The starting design was a 69-residue minibinder against 2-amino-4-hydroxy-6-hydroxymethyldihydropteridine diphosphokinase from a Gammaproteobacteria bacterium.

Target sequence: MIPVYVSIGSNVDPEYNVCRAARLLRETFGEVRFSPVYRNPAVGFEGEDFLNLAAAFDSALPVESLLARLRAIEDRCGRRRGRARFAPRTLDLDLLLYGDAVLARDGLVLPRPEILEHAFVLRPLAELAPELTHPVAQRPLRVLWQEFAGRRGEMRPVRLACLEP

Starting binder: MDLDEFIKELAYSFAGVPPPSPKWLELAFKRLGLDKKEIEEAMKKYKEIYKKAKEEFKEEEKEEEEEEQ

Predicted complex (target, then binder):
């Protein structure tokens, strides 16, 4: 069993789509832990507010099979939401960590560099796994989050009943 | 894991989006076991390949736009 961490984001009907993604993740992978959910305002010139969170679960799947399952969930959320032929994707599921793997192949990069670059990725992940050593930085996520002081932006907690056990 | 393949795959994965920071790249190469001189060489290879990957990405965007017209 390999510990897996995924980033979840949505800015189109985000409460509905996050809850739907959570249900599908549990159906697909079994026991899934979710971080607190954060609303991130669109700062600057574009975008609507996002909901962001992280999910953690253990898997015996090879990373390629895991990615295929995540993409299938994204497709169901995008396809089921849109009635038009080219319904936009409304949910992002990004594989952040697959154990301590450091790799780049076939468009897959692990650990995702965004973990160390964006507060909306790092904060939820560090709350799920504060003592996890980041495979590249070789430091606990809790410490990496502490070092984000002054770069955190505004993130407001949101409660979603669907994520509660 | 082949270093040259890692560099190529990394560069092409970010051709259409902001690349990893130089610091992240240093740390990743260090984690793969490279020493300081080897990291400098790998950073140079990455920059060259990333430039090519960006050019290829821009050409693909042009082709897609022309086909949609």
């Amino acid at each position: 069993m390999i510990p897996v961490y995924v980033s979840i984001g949505s800015n189109v009907d985000p409460e509905y789509n996050v809850c739907r993604a959570a249900r599908l993740l549990r159906e697909t992978f079994g026991e899934v832990r979710f971080s607190p959910v954060y609303r991130n305002p669109a700062v600057g010139f574009e975008g609507e507010d996002f909901l962001n969170l992280a999910a953690a679960f253990d898997s015996a799947l090879p990373v390629e099979s895991l990615l295929a399952r995540l993409r299938a969930i994204e497709d169901r959320c995008g396809r089921r939401r849109g009635r038009a032929r080219f319904a936009p994707r409304t949910l992002d599921l990004d594989l952040l960590l697959y154990g301590d793997a450091v790799l780049a192949r076939d468009g897959l990069v692990l650990p995702r560099p965004e973990i160390l670059e964006h507060a909306f990725v790092l904060r939820p992940l560090a709350e799920l796994a504060p003592e996890l050593t980041h495979p590249v930085a070789q430091r606990p996520l809790r410490v990496l989050w502490q070092e984000f002081a002054g770069r955190r932006g505004e993130m407001r907690p949101v409660r979603l009943a669907c994520l509660e056990p | 894991m082949d270093l040259d393949e890692f560099i190529k795959e990394l560069a092409y994965s970010f051709a259409g989006v902001p690349p990893p920071s130089p610091k992240w790249l240093e740390l990743a190469f260090k984690r793969l076991g490279l020493d300081k001189k080897e990291i400098e060489e790998a950073m140079k290879k990455y920059k060259e390949i990333y430039k090519k990957a960006k050019e290829e990405f821009k050409e693909e965007e042009k082709e897609e736009e022309e086909e949609e017209q």

On the binder's first helix, Phe6 lay against target Val102, Leu103 and Ala104, and Glu9 hydrogen-bonded to the backbone of target Asp106. Binder Leu10 and Phe14 covered target Val109, while binder Phe14, Pro20 and Trp24 gathered around target Pro113. The backbone of binder Ser21, in a loop, hydrogen-bonded to target Glu117. On the binder's second helix, Trp24, Leu27 and Ala28 met target Val136, and Arg31 hydrogen-bonded to the backbone of target Pro135.

Every structure and outcome here was a computed prediction, with nothing measured at the bench. Each candidate was built from, and compared with, the best design so far, called the baseline. Residues below belong to the binder unless marked as the target's.

## Candidate 1

A28L/Y46F/F57L was predicted to stabilize the complex and became the baseline. Leu28 kept alanine's contact with target Val136, while Trp24 and Leu27 eased away from that valine. Leu10 gained contact with target Ala104, and Ser13 with target Gly107. Positions 46 and 57, on the third helix, made no lasting target contact. Leucine may have covered the nonpolar patch better, but its contribution was not isolated.

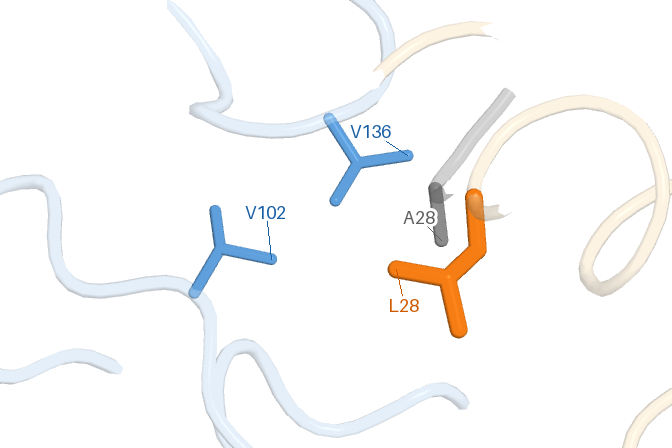
A28L beside target Val102 and Val136, with the old side chain gray, the new one orange and target residues blue. Each close-up shows one of several predicted models, with close polar atoms joined by dashes; the description keeps to bonds found in a majority of the models.

## Candidate 2

With E9D/P20R/L28V, predicted affinity decreased sharply. The binder could not be placed reliably, so only the old contacts offered clues. The shorter aspartate and valine may have reached less well toward target Asp106 and Val136, respectively, and arginine replaced a compact ring that had rested on target Pro113.

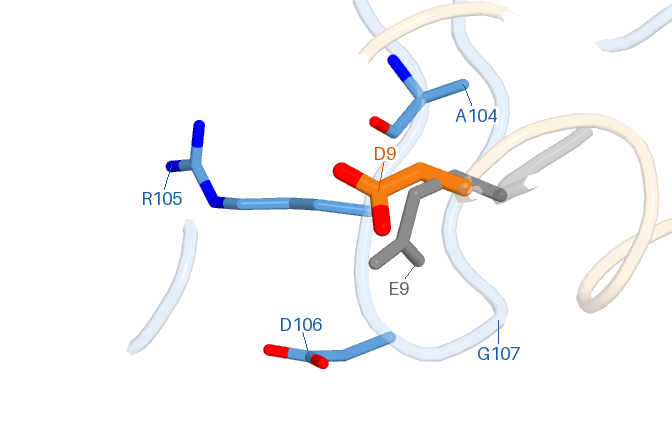
E9D with target Ala104, Arg105, Asp106 and Gly107.

## Candidate 3

F6M/W24F/L28K was computed to be highly unfavorable, and no dependable binding arrangement emerged. Lysine introduced a charge where leucine had met nonpolar target Val136, and methionine removed the ring lying on target Leu103 and Ala104. Either could have been costly, and the effect of the smaller ring at 24 could not be separated.

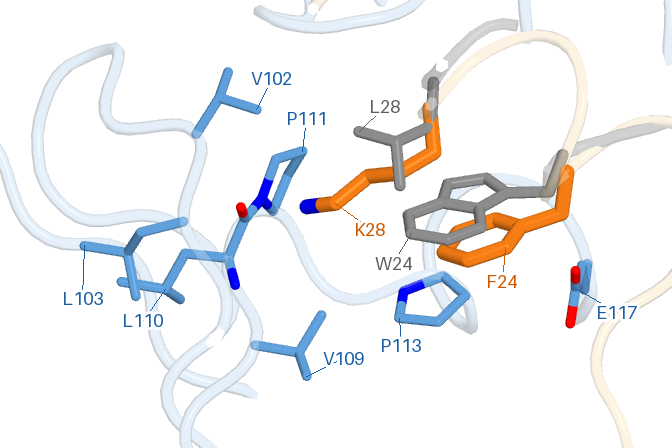
W24F and L28K laid onto the earlier design's pose, near target Val102, Val109, Pro111 and Pro113.

## Candidate 4

E9Y/E61I/E64A was predicted to weaken binding. Tyr9 lay along target Ala104, Arg105 and Asp106 but lacked glutamate's hydrogen bond to the backbone. Leu10 also lost target Ala104, and Ser13 lost target Gly107. These losses seemingly outweighed a new contact between Ile61 and target Phe86; position 64 stayed off the interface.

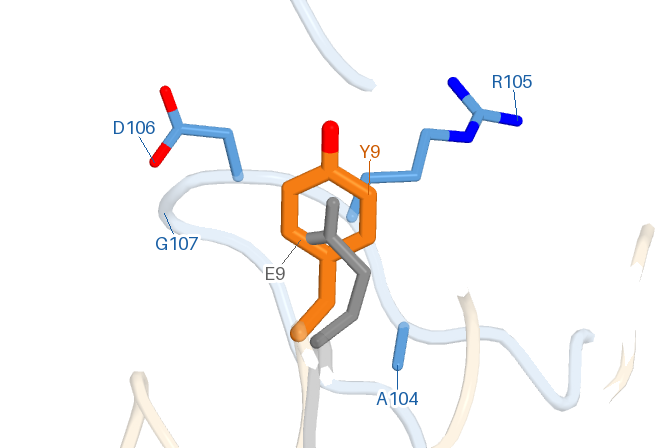
E9Y beside target Ala104, Arg105 and Asp106.

## Candidate 5

The modelled interface deteriorated severely with F6S/E9F/S21Y, leaving the binder's position uncertain. Serine offered little to replace the nonpolar packing of Phe6, and a phenylalanine side chain at 9 could not hydrogen-bond to target Asp106. The bulk of Tyr21 may also have disturbed the loop's hydrogen bonds to target Glu117.

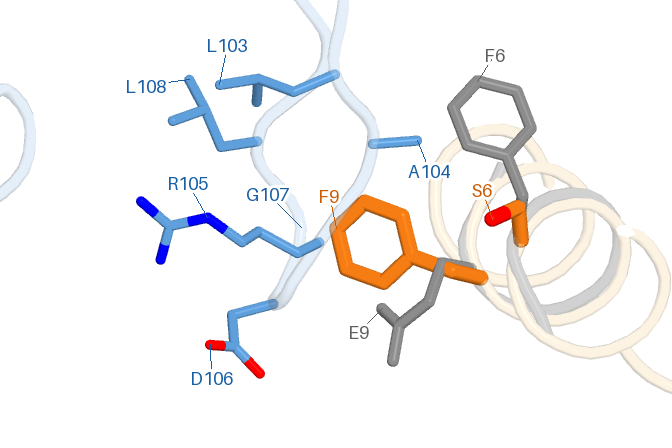
E9F and F6S superimposed on the earlier design's pose, with target Leu103 through Leu108.

## Candidate 6

Predicted affinity decreased with S13E/L27M/R31H. Glu13 formed a salt bridge with target Arg112, and Met27 settled against target Leu116, Val136 and Ala137. However, His31 lacked arginine's hydrogen bond to target Pro135, Leu28 lost target Val136, and Leu10 lost target Ala104. The added contacts apparently did not repay those given up.

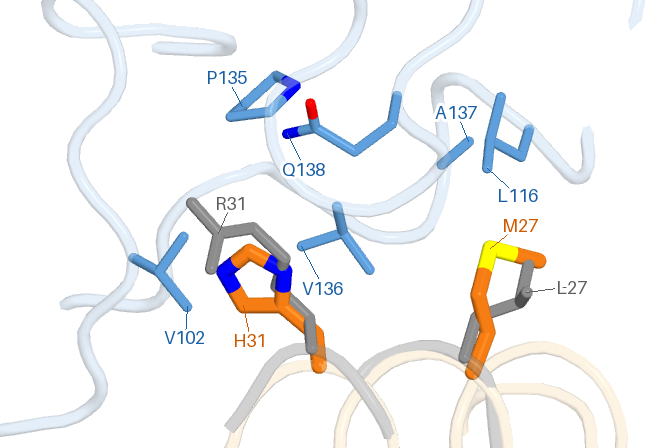
R31H and L27M with target Val102, Leu116 and Pro135 through Gln138.

## Candidate 7

K36E/I49A/E63K left predicted affinity essentially unchanged, and the baseline was kept. All three positions lay on the third helix, without persistent target contact before or after, which probably explained why even charge reversals were tolerated.

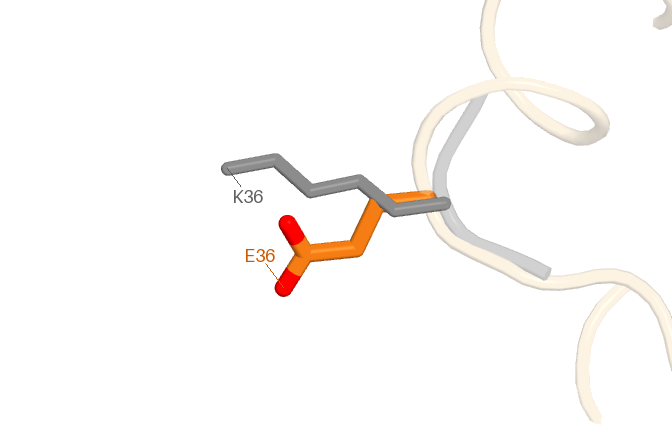
K36E, with no target residue near enough to be drawn.

## Candidate 8

L27I/R31N/L32Y was predicted to destabilize the complex greatly, and its geometry was unresolved. Leu27 and Leu32 had only grazed the target, whereas Arg31 had bonded to the backbone of target Pro135 and lain against target Val136 and Gln138. Asparagine was plausibly too short for that role.

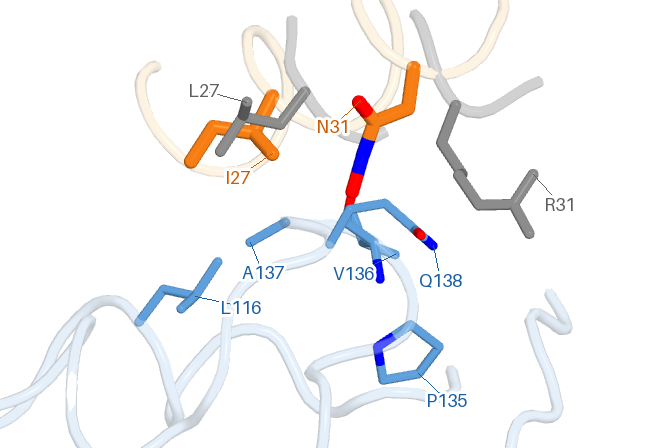
R31N and L27I near target Leu116, Pro135, Val136 and Gln138.

## Candidate 9

F6R/E9P/E61K was predicted to weaken binding drastically. No trustworthy placement was found. Arginine put a charge where Phe6 had covered target Leu103 and Ala104, while proline could not supply the hydrogen bond of Glu9 and, lacking a backbone amide hydrogen, may have distorted the first helix.

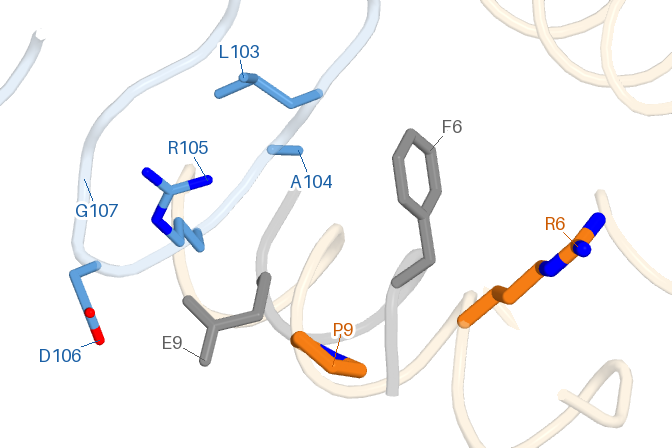
E9P and F6R beside target Leu103 through Gly107.

## Candidate 10

For S13F/L28F/E65D, the modelled interface deteriorated markedly. Phe13 spread from target Gly107 onto target Leu108, Val109 and Arg112, and Phe28 added target Val102 and Val109. Meanwhile Phe14 lost target Val109, suggesting that the new rings crowded out an established contact. Position 65 remained uninvolved.

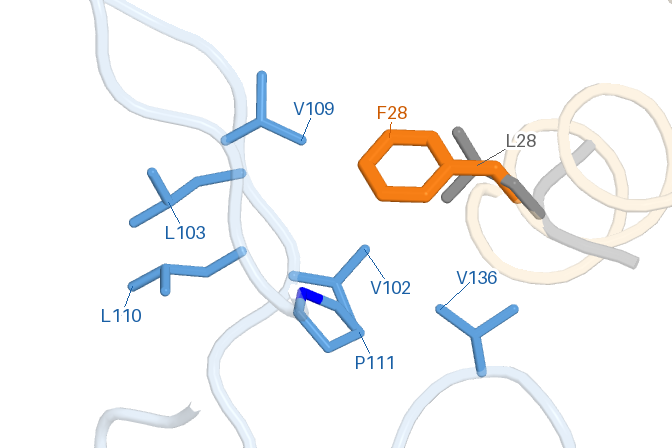
L28F among target Val102, Val109, Pro111 and Val136.

## Candidate 11

S13M/W24I/E61D was computed to be strongly unfavorable, with no reliable bound structure to inspect. Isoleucine may have covered target Pro113 and Leu116 less well than the flat ring of Trp24, and methionine may have been too large beside target Gly107.

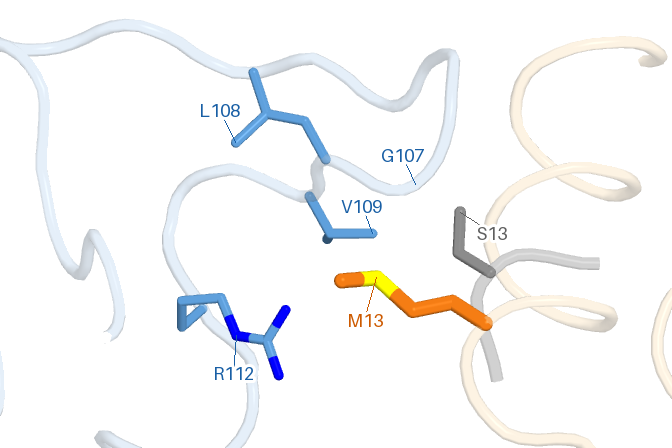
S13M with target Gly107, Leu108, Val109 and Arg112.

## Candidate 12

Predicted affinity decreased steeply with P20R/W24I/R31T, and the new contacts could not be assigned. Pro20 and Trp24 had both rested on target Pro113, so that site probably lost much of its cover. Threonine was also unlikely to reach the backbone of target Pro135 as Arg31 had.

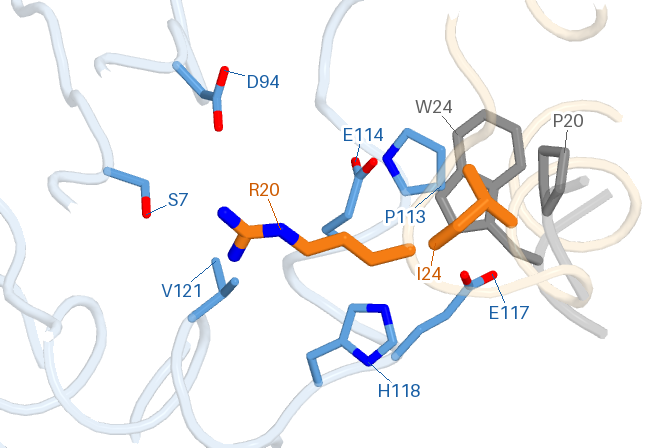
W24I and P20R laid onto the earlier design's pose, near target Pro113, Glu114, Glu117 and His118.

## Candidate 13

P20D/S21D/L28N was predicted to destabilize the complex severely. The binder had no well-defined position. Aspartates in the loop may have been repelled by target Glu117, formerly the hydrogen-bond partner of Ser21, and polar asparagine seemed a poor match for target Val136.

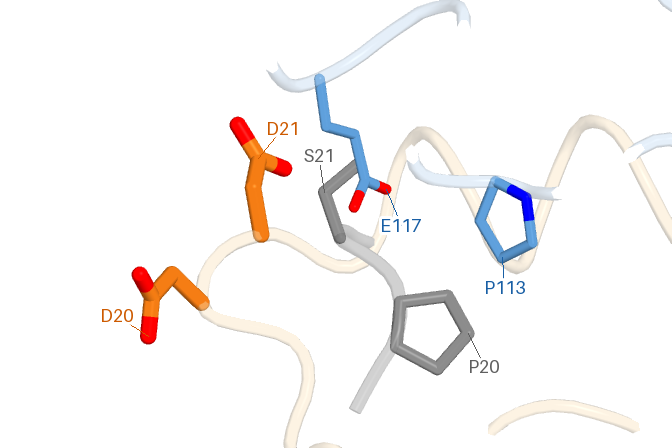
P20D and S21D overlaid on the earlier design's pose, with target Pro113 and Glu117.

## Candidate 14

E9D/L10A/W24F was predicted to weaken binding greatly. Asp9 touched only target Arg105, losing the hydrogen bond to target Asp106, and Ala10 lost target Val109 and scarcely reached target Ala104. Ser13 gained a hydrogen bond to the backbone of target Gly107. Because Phe24 retained target Pro113 and Leu116, the shortened first-helix side chains were the likelier cause.

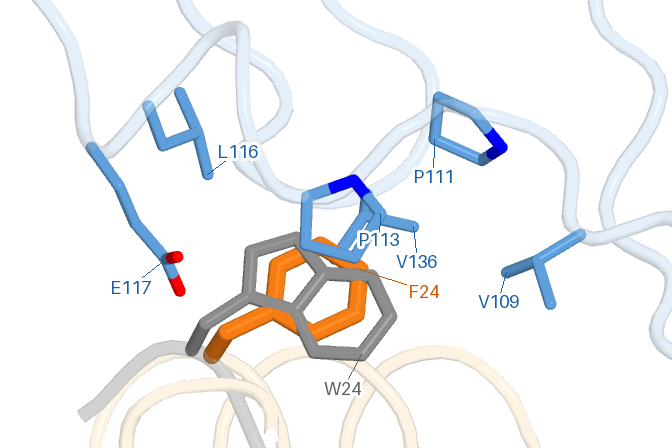
W24F near target Pro113, Leu116, Glu117 and Val136.

## Candidate 15

With E9Q/F14Y/W24F, predicted affinity increased, and this candidate became the baseline. Gln9 kept the hydrogen bond to the backbone of target Asp106 without placing a negative charge beside that aspartate. Tyr14 still covered target Val109 and Pro113 and added hydrogen bonds to target Arg112 and Glu114. Phe24 held tryptophan's contacts, although Leu10 lost target Ala104. Relieved repulsion and the new hydroxyl were both plausible contributors, but neither was tested alone.

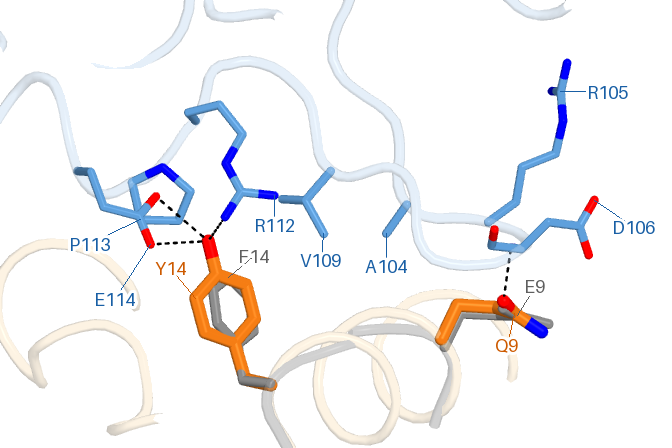
E9Q and F14Y with target Asp106, Val109, Arg112, Pro113 and Glu114.

## Candidate 16

Q9N/S13A/P18E was computed to be roughly neutral and was not carried forward. Asn9 hydrogen-bonded to the target backbone at Ala104 instead of Asp106, Ala13 stayed against target Gly107, and position 18 remained off the interface. A neutral amide at 9 and a small residue at 13 appeared sufficient.

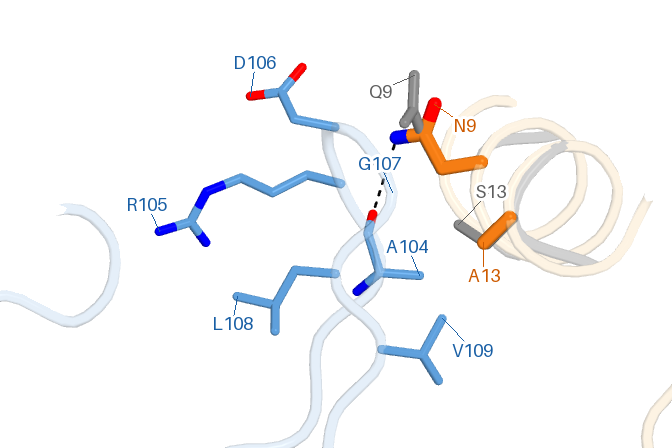
Q9N and S13A alongside target Ala104 through Val109.

## Candidate 17

The modelled interface deteriorated drastically with F6M/Y14R/F24N, and no credible binding mode remained. Each swap removed an aromatic ring from a nonpolar contact. Arg14 may additionally have been repelled by target Arg112, and Asn24 was probably too small and polar for target Pro113 and Leu116.

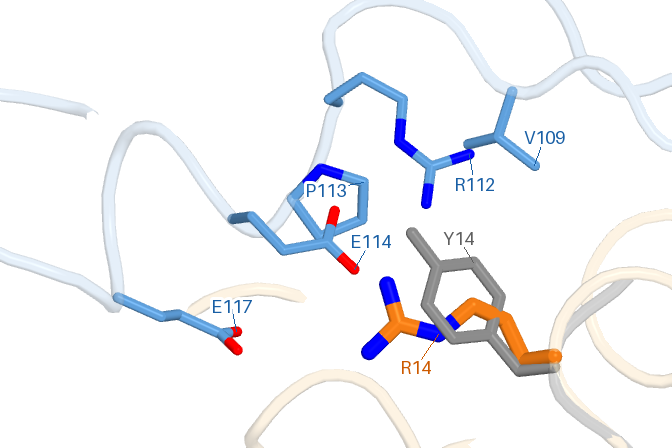
Y14R laid onto the earlier design's pose, near target Val109, Arg112, Pro113 and Glu114.

## Candidate 18

S13Y/F24V/L28W was computed to be very unfavorable. Tyr13 contacted target Val109 and hydrogen-bonded to target Arg112, while Tyr14 lost those same interactions. Val24 still touched target Pro113 and Leu116 and added target Glu117, and Trp28 extended to target Pro111, Arg112 and Pro113. As in candidate 10, large rings at 13 and 28 appeared to compete with residue 14.

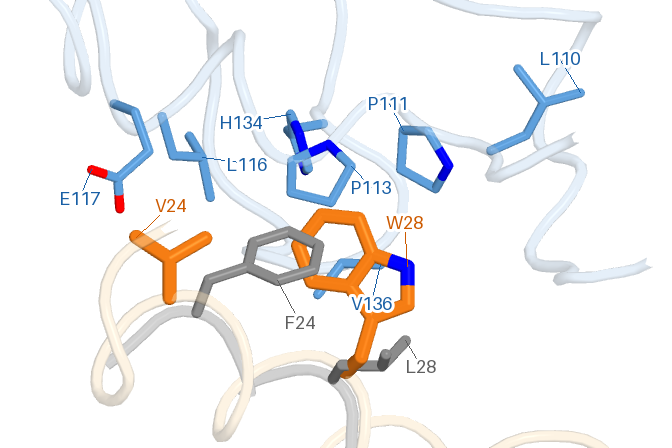
L28W and F24V among target Pro111, Pro113, Leu116 and Val136.

## The resulting design

Candidate 15 was the best overall, differing from the start by E9Q/F14Y/W24F/A28L/Y46F/F57L. Its modelled interface was greatly improved over the starting one and was predicted with confidence. It also included a salt bridge from Glu68, on the third helix, to target Arg85.

Final binder: MDLDEFIKQLAYSYAGVPPPSPKFLELLFKRLGLDKKEIEEAMKKFKEIYKKAKEELKEEEKEEEEEEQ

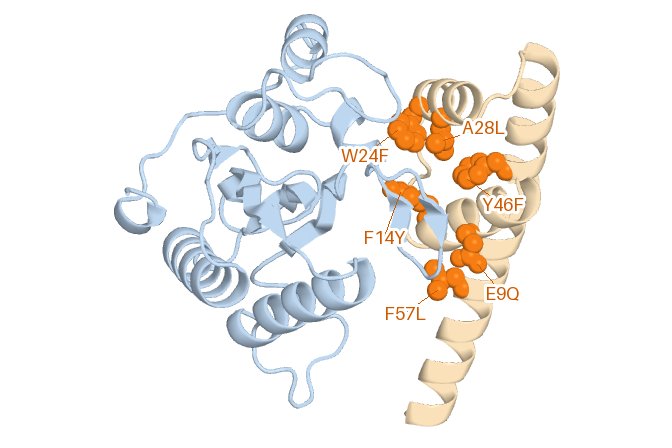
The whole final complex, with the target pale blue, the binder pale orange and side chains that differ from the start as orange spheres.

Because swaps always came in groups, the preferences of single positions remained inferences. On the first helix, the predictions favored phenylalanine at 6 against target Leu103 and Ala104, a neutral amide at 9 bonding to the target backbone near Asp106, and leucine at 10 over target Val109. They favored serine or alanine at 13, leaving room for a tyrosine at 14 to cover target Val109 and Pro113 while bonding to target Arg112 and Glu114.

In the loop and second helix, the predictions favored Pro20 against target Pro113, Ser21 bonding to target Glu117, and an aromatic ring at 24 over target Pro113 and Leu116. Leucine at 28 suited target Val136, and arginine at 31 had the length to reach the backbone of target Pro135. The third helix tolerated swaps at 36, 49 and 63.

The predictions disfavored candidates that removed the rings at 6, 14 or 24, shortened Leu10 or Arg31, or lost the hydrogen bond from position 9. They also disfavored those with acidic loop residues near target Glu117, large residues at 13, or valine, polar or aromatic residues at 28. Extra contacts brought no predicted benefit when they displaced the ones that carried the interface.